# Substitutions in a nanobody against a cyanobacterial tetratricopeptide repeat protein

Target, a tetratricopeptide repeat protein from Cyanophyceae: MKGKVLTGLGELSQLQNDYETAFSYHTQAIAILEKLGAKCDLAEAYYQLGLTYQETGELAQSQDDFNRAIKLWEQINAPKQMARVRESIKK

Starting nanobody, numbered sequentially along the chain: QVQLQESGGGLVQAGGSLRLSCAASGSIRSIKRMGWYRQAPGKQRELVAHSFAGGGTRYADSVKGRFTISRDNAKNTVYLQMNSLKPEDTAVYYCNAGVQESRGLYYQYWGQGTQVTVSS

A model of the two together, with the target as the first chain:
């Protein structure tokens, strides 16, 4: 779906160190995925937004978005994804 | 290399509205993100909103639905429309600009701040 594609484009932008394009894709993905109620894909978009903020050194914003991802994945009982977020926090 | 100048702060009664402006000058071509932070007395500075050059916005939960960030790229200006103001919104509001170098280096610039006071 369009939200999932935008998250993928944000991930590619982050791998190219184009953090502002990544921010743009992830925030647009979140807006779409919130309207759809797609909790798993929404959690992924928040996780990726958190990684982008981590790369720019904006740790408070990163933590907020990681926490949003954890809460969503907790609601759908996705412990592997929650562990992935916690591993990124330790970084 | 980037200078940010805020305006629009002031005293307003609870339930009222204010519009903050922040004009950027200097090496403005490198600005990718603009936004607003705030700091109340005795508290840490917190994000209010970001606006990203390619589109998209991000808001703090405490202001979502009440505040709107917008940009005028022709004027290199970012705005914060603040509606339904509460005493808890009282703070110094700082404009912020994010600049990214091609090799992944990232810098932030800050304005001097503008006081917003919301009386009950």
């Amino acid at each position: 779906m369009k939200g999932k594609v935008l998250t993928g484009l944000g991930e590619l932008s982050q791998l190219q160190n184009d953090y502002e394009t990544a921010f743009s894709y992830h925030t647009q993905a979140i807006a779409i995925l919130e309207k759809l109620g797609a909790k798993c894909d929404l959690a992924e978009a928040y996780y990726q937004l958190g990684l982008t903020y981590q790369e720019t050194g904006e740790l408070a914003q990163s933590q907020d978005d990681f926490n949003r991802a954890i809460k969503l994945w907790e609601q759908i009982n996705a412990p592997k994804q929650m562990a992935r977020v916690r591993e990124s926090i330790k970084k | 290399q980037v200078q940010l100048q805020e305006s629009g702060g002031g005293l307003v009664q609870a339930g009222g509205s204010l519009r903050l402006s922040c004009a950027a000058s200097g090496s403005i071509r490198s600005i990718k993100r603009m936004g607003w932070y705030r700091q109340a007395p005795g508290k840490q500075r917190e994000l209010v909103a970001h606006s990203f050059a390619g589109g998209g916005t991000r808001y703090a939960d405490s202001v979502k639905g009440r505040f709107t960030i917008s940009r005028d790229n022709a004027k290199n200006t970012v705005y914060l429309q603040m509606n339904s103001l509460k005493p808890e919104d009282t703070a110094v509001y700082y404009c912020n600009a994010g600049v990214q170098e091609s090799r992944g280096l990232y810098y932030q610039y800050w304005g001097q701040g503008t006081q917003v006071t919301v009386s009950s």

All structures and binding effects described here are computed predictions, not experimental measurements.

## Arginine in place of Lys32

With arginine in place of Lys32 in the binder's CDR1, predicted binding drops. The lysine rests against target Glu20, whereas the mutant yields no reliable pose. The positive charge is preserved, and the contacts offer no explanation.

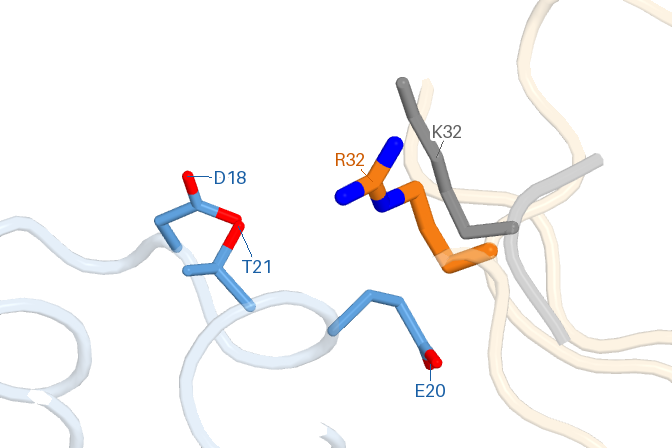
Arginine (orange) in place of Lys32 (gray), overlaid on the earlier pose near target Asp18, Glu20 and Thr21 (blue). Only one of the repeated predictions is pictured each time, with dashes for its possible hydrogen bonds; the text counts only contacts that most of the models share.

## Glutamate in place of Tyr106

The model suggests that glutamate in place of Tyr106 in CDR3 lowers affinity. The tyrosine hydrogen-bonds to target Glu20 and lies against it and Thr56. The mutant cannot be placed with confidence, plausibly because its new carboxylate repels Glu20.

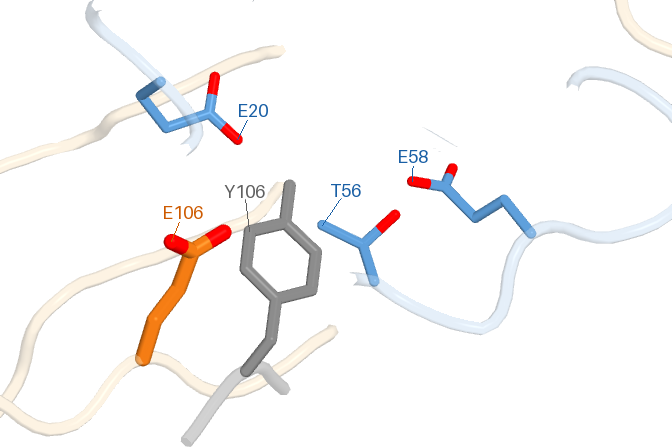
Glutamate in place of Tyr106, overlaid on the earlier pose near target Glu20, Thr56 and Glu58.

## Tryptophan in place of Tyr59

Tryptophan in place of Tyr59 in CDR2 makes predicted binding stronger. The tyrosine only grazes target Arg68, while the tryptophan hydrogen-bonds to it through the main chain, so the larger ring may act by repositioning the backbone. Binder Tyr37 loses its hydrogen bond to target Glu58. This mutant becomes the incumbent, the best design so far.

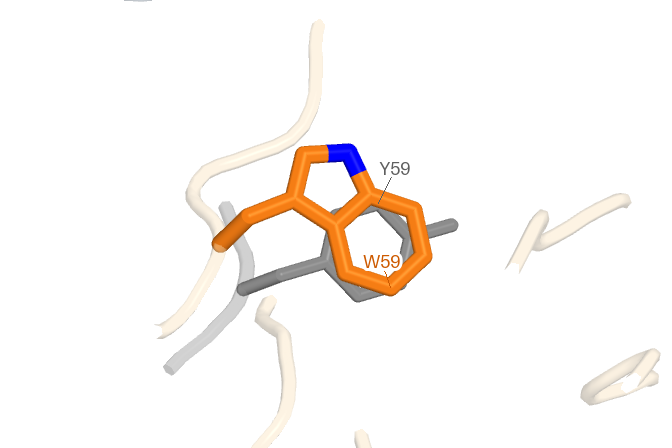
Tryptophan in place of Tyr59, with no target residue near enough to draw.

## Arginine in place of Lys32, with Trp59 present

Against the new incumbent, arginine in place of Lys32 is predicted to be about equivalent. The arginine keeps the lysine's contact with target Glu20 and adds a salt bridge to Asp18. That bridge brings no evident gain, and the incumbent stands.

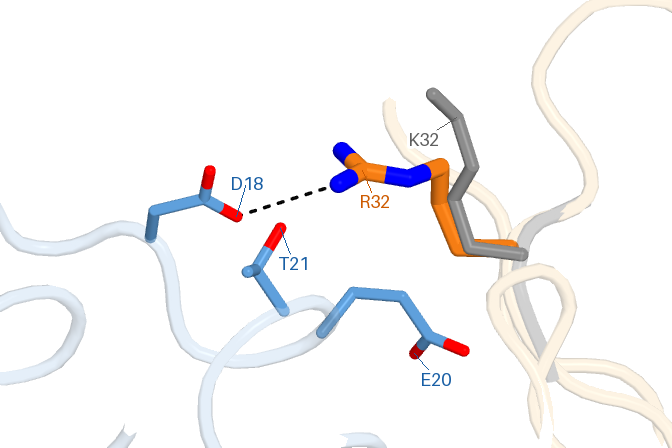
Arginine in place of Lys32, near target Asp18, Glu20 and Thr21.

## Arginine in place of Lys32 and glutamine in place of Tyr106

With arginine in place of Lys32 and glutamine in place of Tyr106, modelled binding rises. Binder Arg32 again contacts target Asp18 and Glu20, and now hydrogen-bonds to Thr21. Binder Gln106 gives up the tyrosine's hydrogen bond and packing, merely brushing the target, while binder Arg33 gains packing and a salt bridge with Glu20. Binder Gln100 exchanges its contacts with target Asn17 and Tyr19 for a hydrogen bond to Asp18.

A smaller, neutral residue at 106 may free Glu20 to pair with Arg33. Glutamine is not tested alone, however, so the gain belongs to the pair, and both are carried forward.

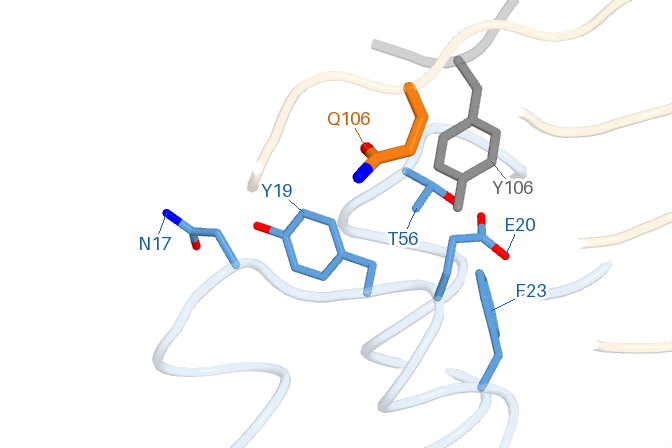
Glutamine in place of Tyr106, near target Asn17, Tyr19, Glu20, Phe23 and Thr56.

## Arginine in place of Leu105

The model suggests that arginine in place of Leu105 in CDR3 raises affinity. Neither residue makes lasting contact with the target, and hydrogen bonds are lost from binder Gln100 to target Asp18 and between the backbones of binder Gly104 and target Asn17. The contacts do not explain the gain, although positive charge may suit this acidic region. Arg105 is retained.

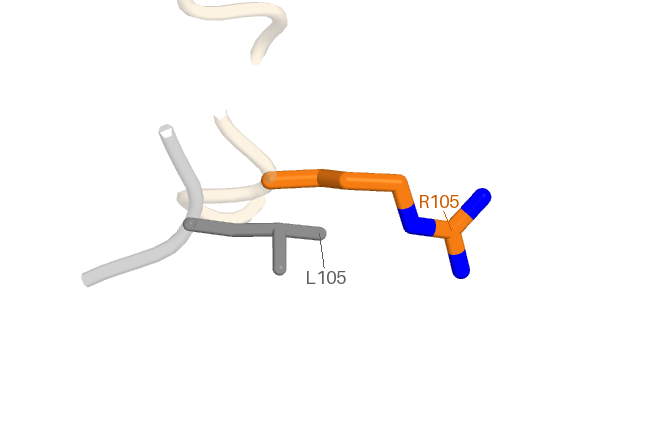
Arginine in place of Leu105, with no target residue near enough to draw.

## Valine in place of Gly98

Valine in place of Gly98 in CDR3 strengthens predicted binding. The glycine has no persistent target contact, and the valine only skims target Glu20. Its branched side chain may instead steady the base of the loop. Val98 joins the incumbent.

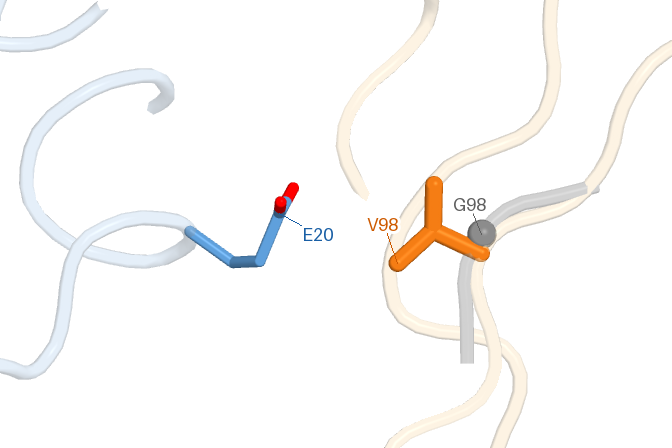
Valine in place of Gly98, near target Glu20.

## Aspartate in place of Arg58

Relative to the incumbent, aspartate in place of Arg58 in CDR2 is predicted to be far worse. The arginine lies against target Thr27, Tyr53 and Gln61, hydrogen-bonds to the Gln61 backbone and forms a salt bridge with Asp65, despite the like charge of nearby Arg68. The mutant has no dependable pose. Aspartate probably lacks the reach for these contacts and would repel Asp65.

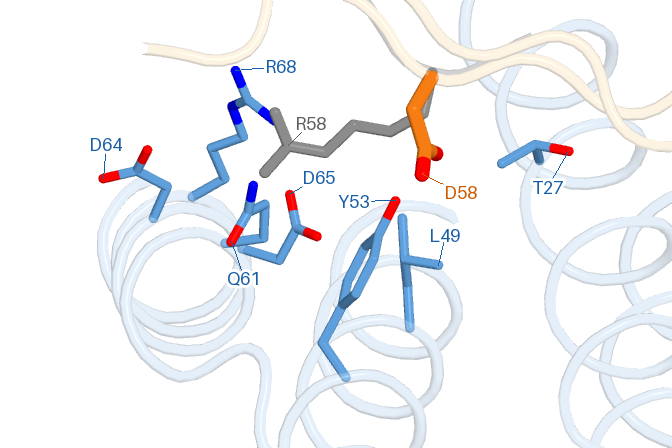
Aspartate in place of Arg58, overlaid on the earlier pose near target Thr27, Tyr53, Gln61, Asp65 and Arg68.

## Alanine in place of Gly55 and arginine in place of Gly56

With alanine in place of Gly55 and arginine in place of Gly56, computed binding falls sharply. In the incumbent's CDR2, the Gly55 backbone hydrogen-bonds to target Ser24, and Gly56 lightly touches Ser24, Thr27 and Gln28. No convincing pose emerges for the mutant. Side chains may crowd the target helix or distort the turn, but the two effects and the two substitutions cannot be separated.

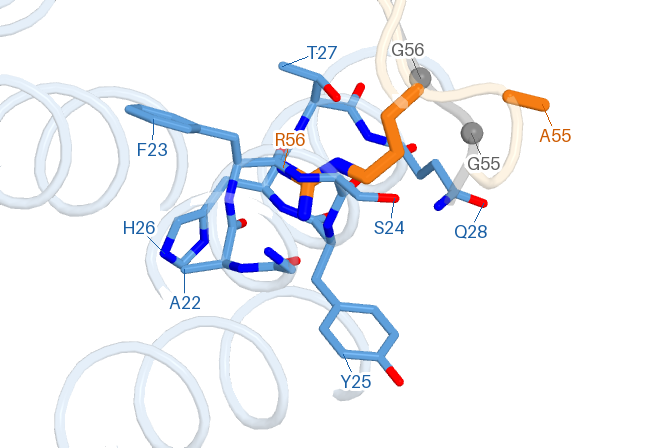
Alanine in place of Gly55 and arginine in place of Gly56, overlaid on the earlier pose along target Thr21 to Gln28.

## Serine in place of Gly54

The model suggests that serine in place of Gly54 in CDR2 reduces affinity. The glycine backbone hydrogen-bonds to target Ser24 and Gln28, and serine keeps only the bond to Ser24. The turn may depend on the backbone freedom of glycine.

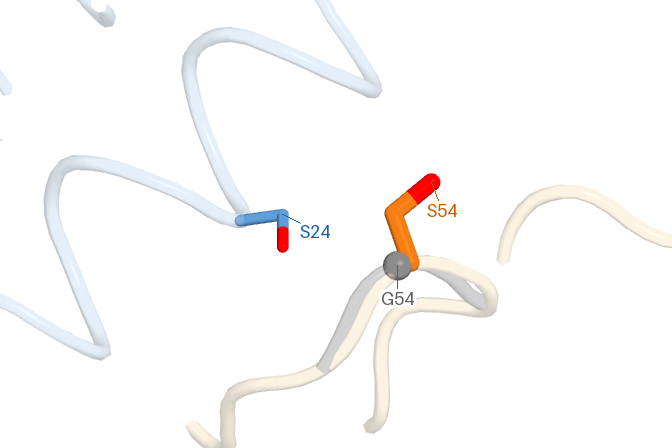
Serine in place of Gly54, beside target Ser24.

## Tyrosine in place of Phe52

Tyrosine in place of Phe52 in CDR2 makes predicted binding much weaker. Both rings sit against target Phe23, Ser24 and Thr27, and the tyrosine adds a hydrogen bond to Tyr53. Binder Arg58 also gains a bond to Tyr53, but loses its contacts with Thr27 and the Gln61 backbone, while binder Trp59 loses its bond to target Arg68. Accommodating the hydroxyl appears to disturb the neighbouring interface.

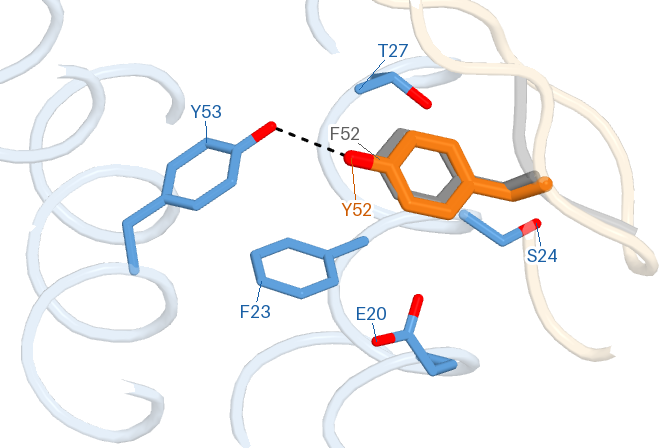
Tyrosine in place of Phe52, near target Phe23, Ser24, Thr27 and Tyr53.

## Phenylalanine in place of Arg33 and serine in place of Gly54

Compared with the incumbent, the mutant with phenylalanine in place of Arg33 and serine in place of Gly54 is predicted to be far worse. Arg33 in CDR1 packs against target Glu20 and Phe23 and forms salt bridges with Glu20 and Glu58, while Gly54 bonds to the target helix. The mutant cannot be positioned reliably. Ser54 alone is less damaging, which suggests that losing the arginine's charge adds to the cost.

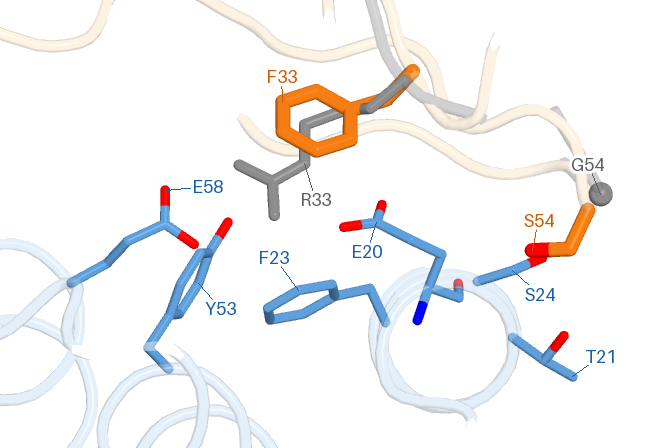
Phenylalanine in place of Arg33 and serine in place of Gly54, overlaid on the earlier pose near target Glu20, Phe23, Ser24 and Glu58.

## Histidine in place of Gly54

With histidine in place of Gly54, modelled binding drops. The backbone hydrogen bonds to target Ser24 and Gln28 both survive, so the contacts do not account for the decline. As with serine, a side chain may strain the turn.

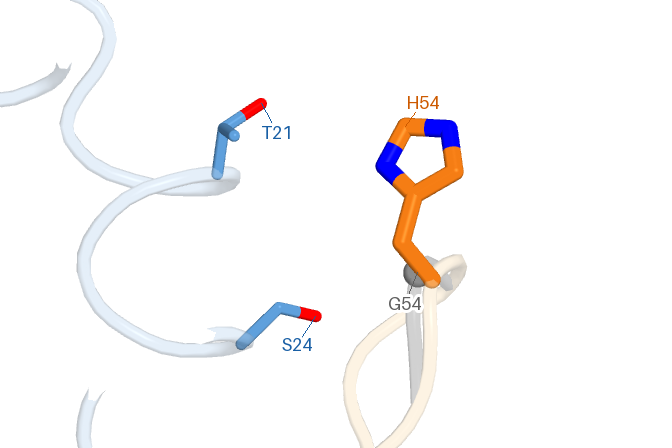
Histidine in place of Gly54, near target Thr21 and Ser24.

## Valine in place of Arg103

The model suggests that valine in place of Arg103 in CDR3 leaves affinity about where it was. Neither residue engages the target steadily, consistent with a tolerant position. The incumbent keeps Arg103.

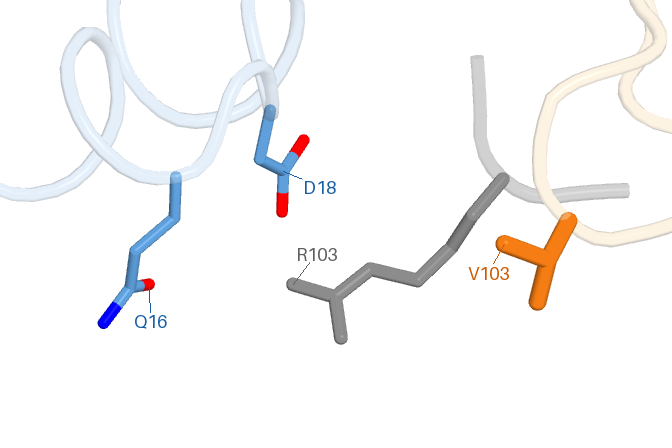
Valine in place of Arg103, near target Gln16 and Asp18.

## Asparagine in place of Gly54 and glutamate in place of Arg58

Asparagine in place of Gly54 together with glutamate in place of Arg58 greatly weakens predicted binding. The binder adopts a different pose, in which neither new residue holds contact with the target. The glycine's hydrogen bonds and the arginine's salt bridge to target Asp65 disappear. Either substitution could contribute, since both positions are sensitive when changed singly.

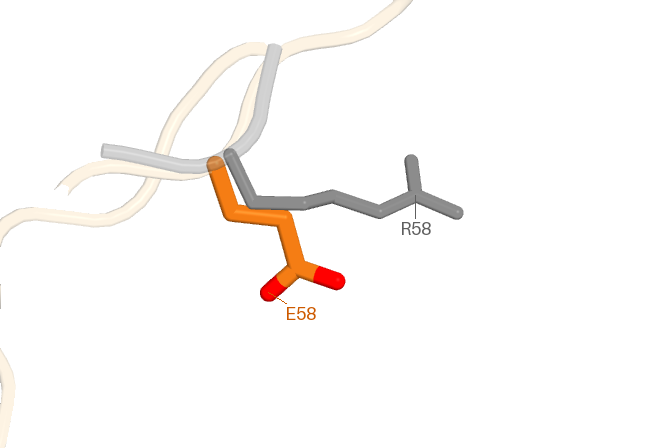
Glutamate in place of Arg58, with the earlier binder overlaid on the new pose and no target residue near enough to draw.

## Alanine in place of Val98

Against the incumbent, alanine in place of Val98 is predicted to be worse. Both residues only graze target Glu20, and a new hydrogen bond from binder Gln106 to Glu20 does not compensate. Valine thus outperforms both glycine and alanine, perhaps because its bulk supports CDR3.

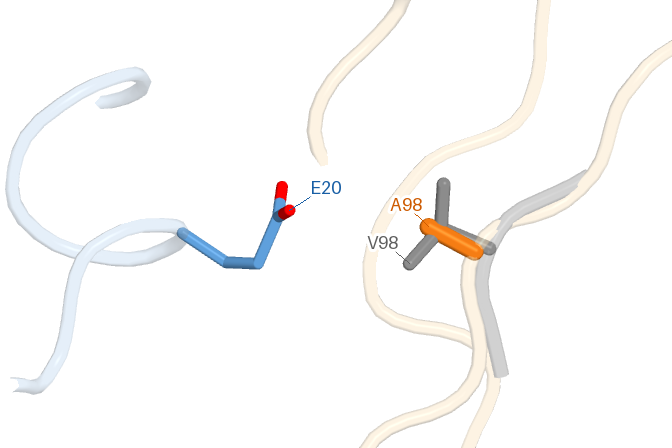
Alanine in place of Val98, near target Glu20.

## Tyrosine in place of His50

With tyrosine in place of His50 in CDR2, computed binding falls steeply. The histidine packs against and hydrogen-bonds to target Tyr53, whereas the tyrosine only brushes target Glu58. Binder Tyr37 gains a hydrogen bond to target Gln61, but binder Leu47 loses its packing there, and binder Arg58 loses its contacts with Thr27 and the Gln61 backbone. The larger ring probably does not fit.

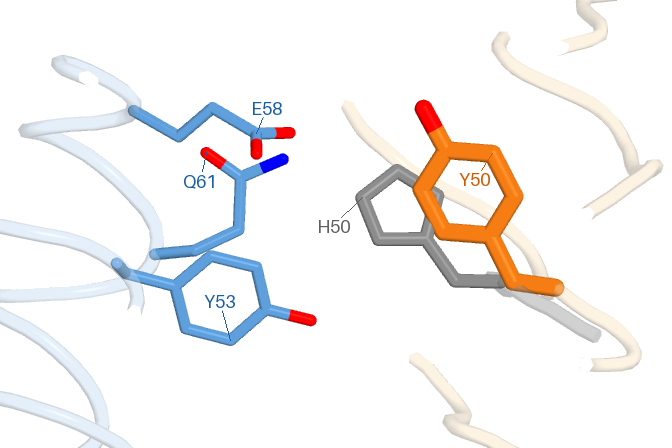
Tyrosine in place of His50, near target Tyr53, Glu58 and Gln61.

## The final design and what the predictions favor

The best design carries Arg32, Trp59, Val98, Arg105 and Gln106. It is predicted to bind far better than the starting nanobody, and its interface is modelled with confidence.

Final sequence: QVQLQESGGGLVQAGGSLRLSCAASGSIRSIRRMGWYRQAPGKQRELVAHSFAGGGTRWADSVKGRFTISRDNAKNTVYLQMNSLKPEDTAVYYCNAVVQESRGRQYQYWGQGTQVTVSS

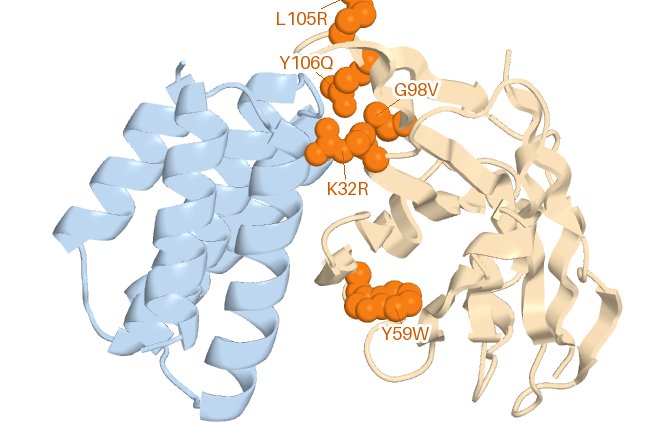
The final complex, with the target pale blue, the binder pale orange and the substituted side chains as orange spheres.

The predictions favor a closely fitted CDR2 flanked by complementary charges. On the binder, this means histidine at 50 against target Tyr53, phenylalanine at 52 against Phe23, Ser24 and Thr27, and glycines at 54 to 56, whose turn presents its backbone to Ser24 and Gln28. Binder arginines at 32 and 33 suit the target's acidic Asp18, Glu20 and Glu58, although Arg32 helps only alongside Gln106. A long, basic side chain at binder position 58 reaches target Asp65.

The framework contributes contacts that no substitution tests directly: binder Leu47 with target Gln61, Asp61 with Arg68, and Lys64 with Glu34. Tryptophan at 59, valine at 98 and arginine at 105 are favored despite little side-chain contact with the target.

The predictions argue against acidic residues at binder positions 58 and 106, tyrosine at 50 or 52, and side chains in the glycine turn. An added hydrogen bond does not appear worthwhile when it displaces the surrounding contacts.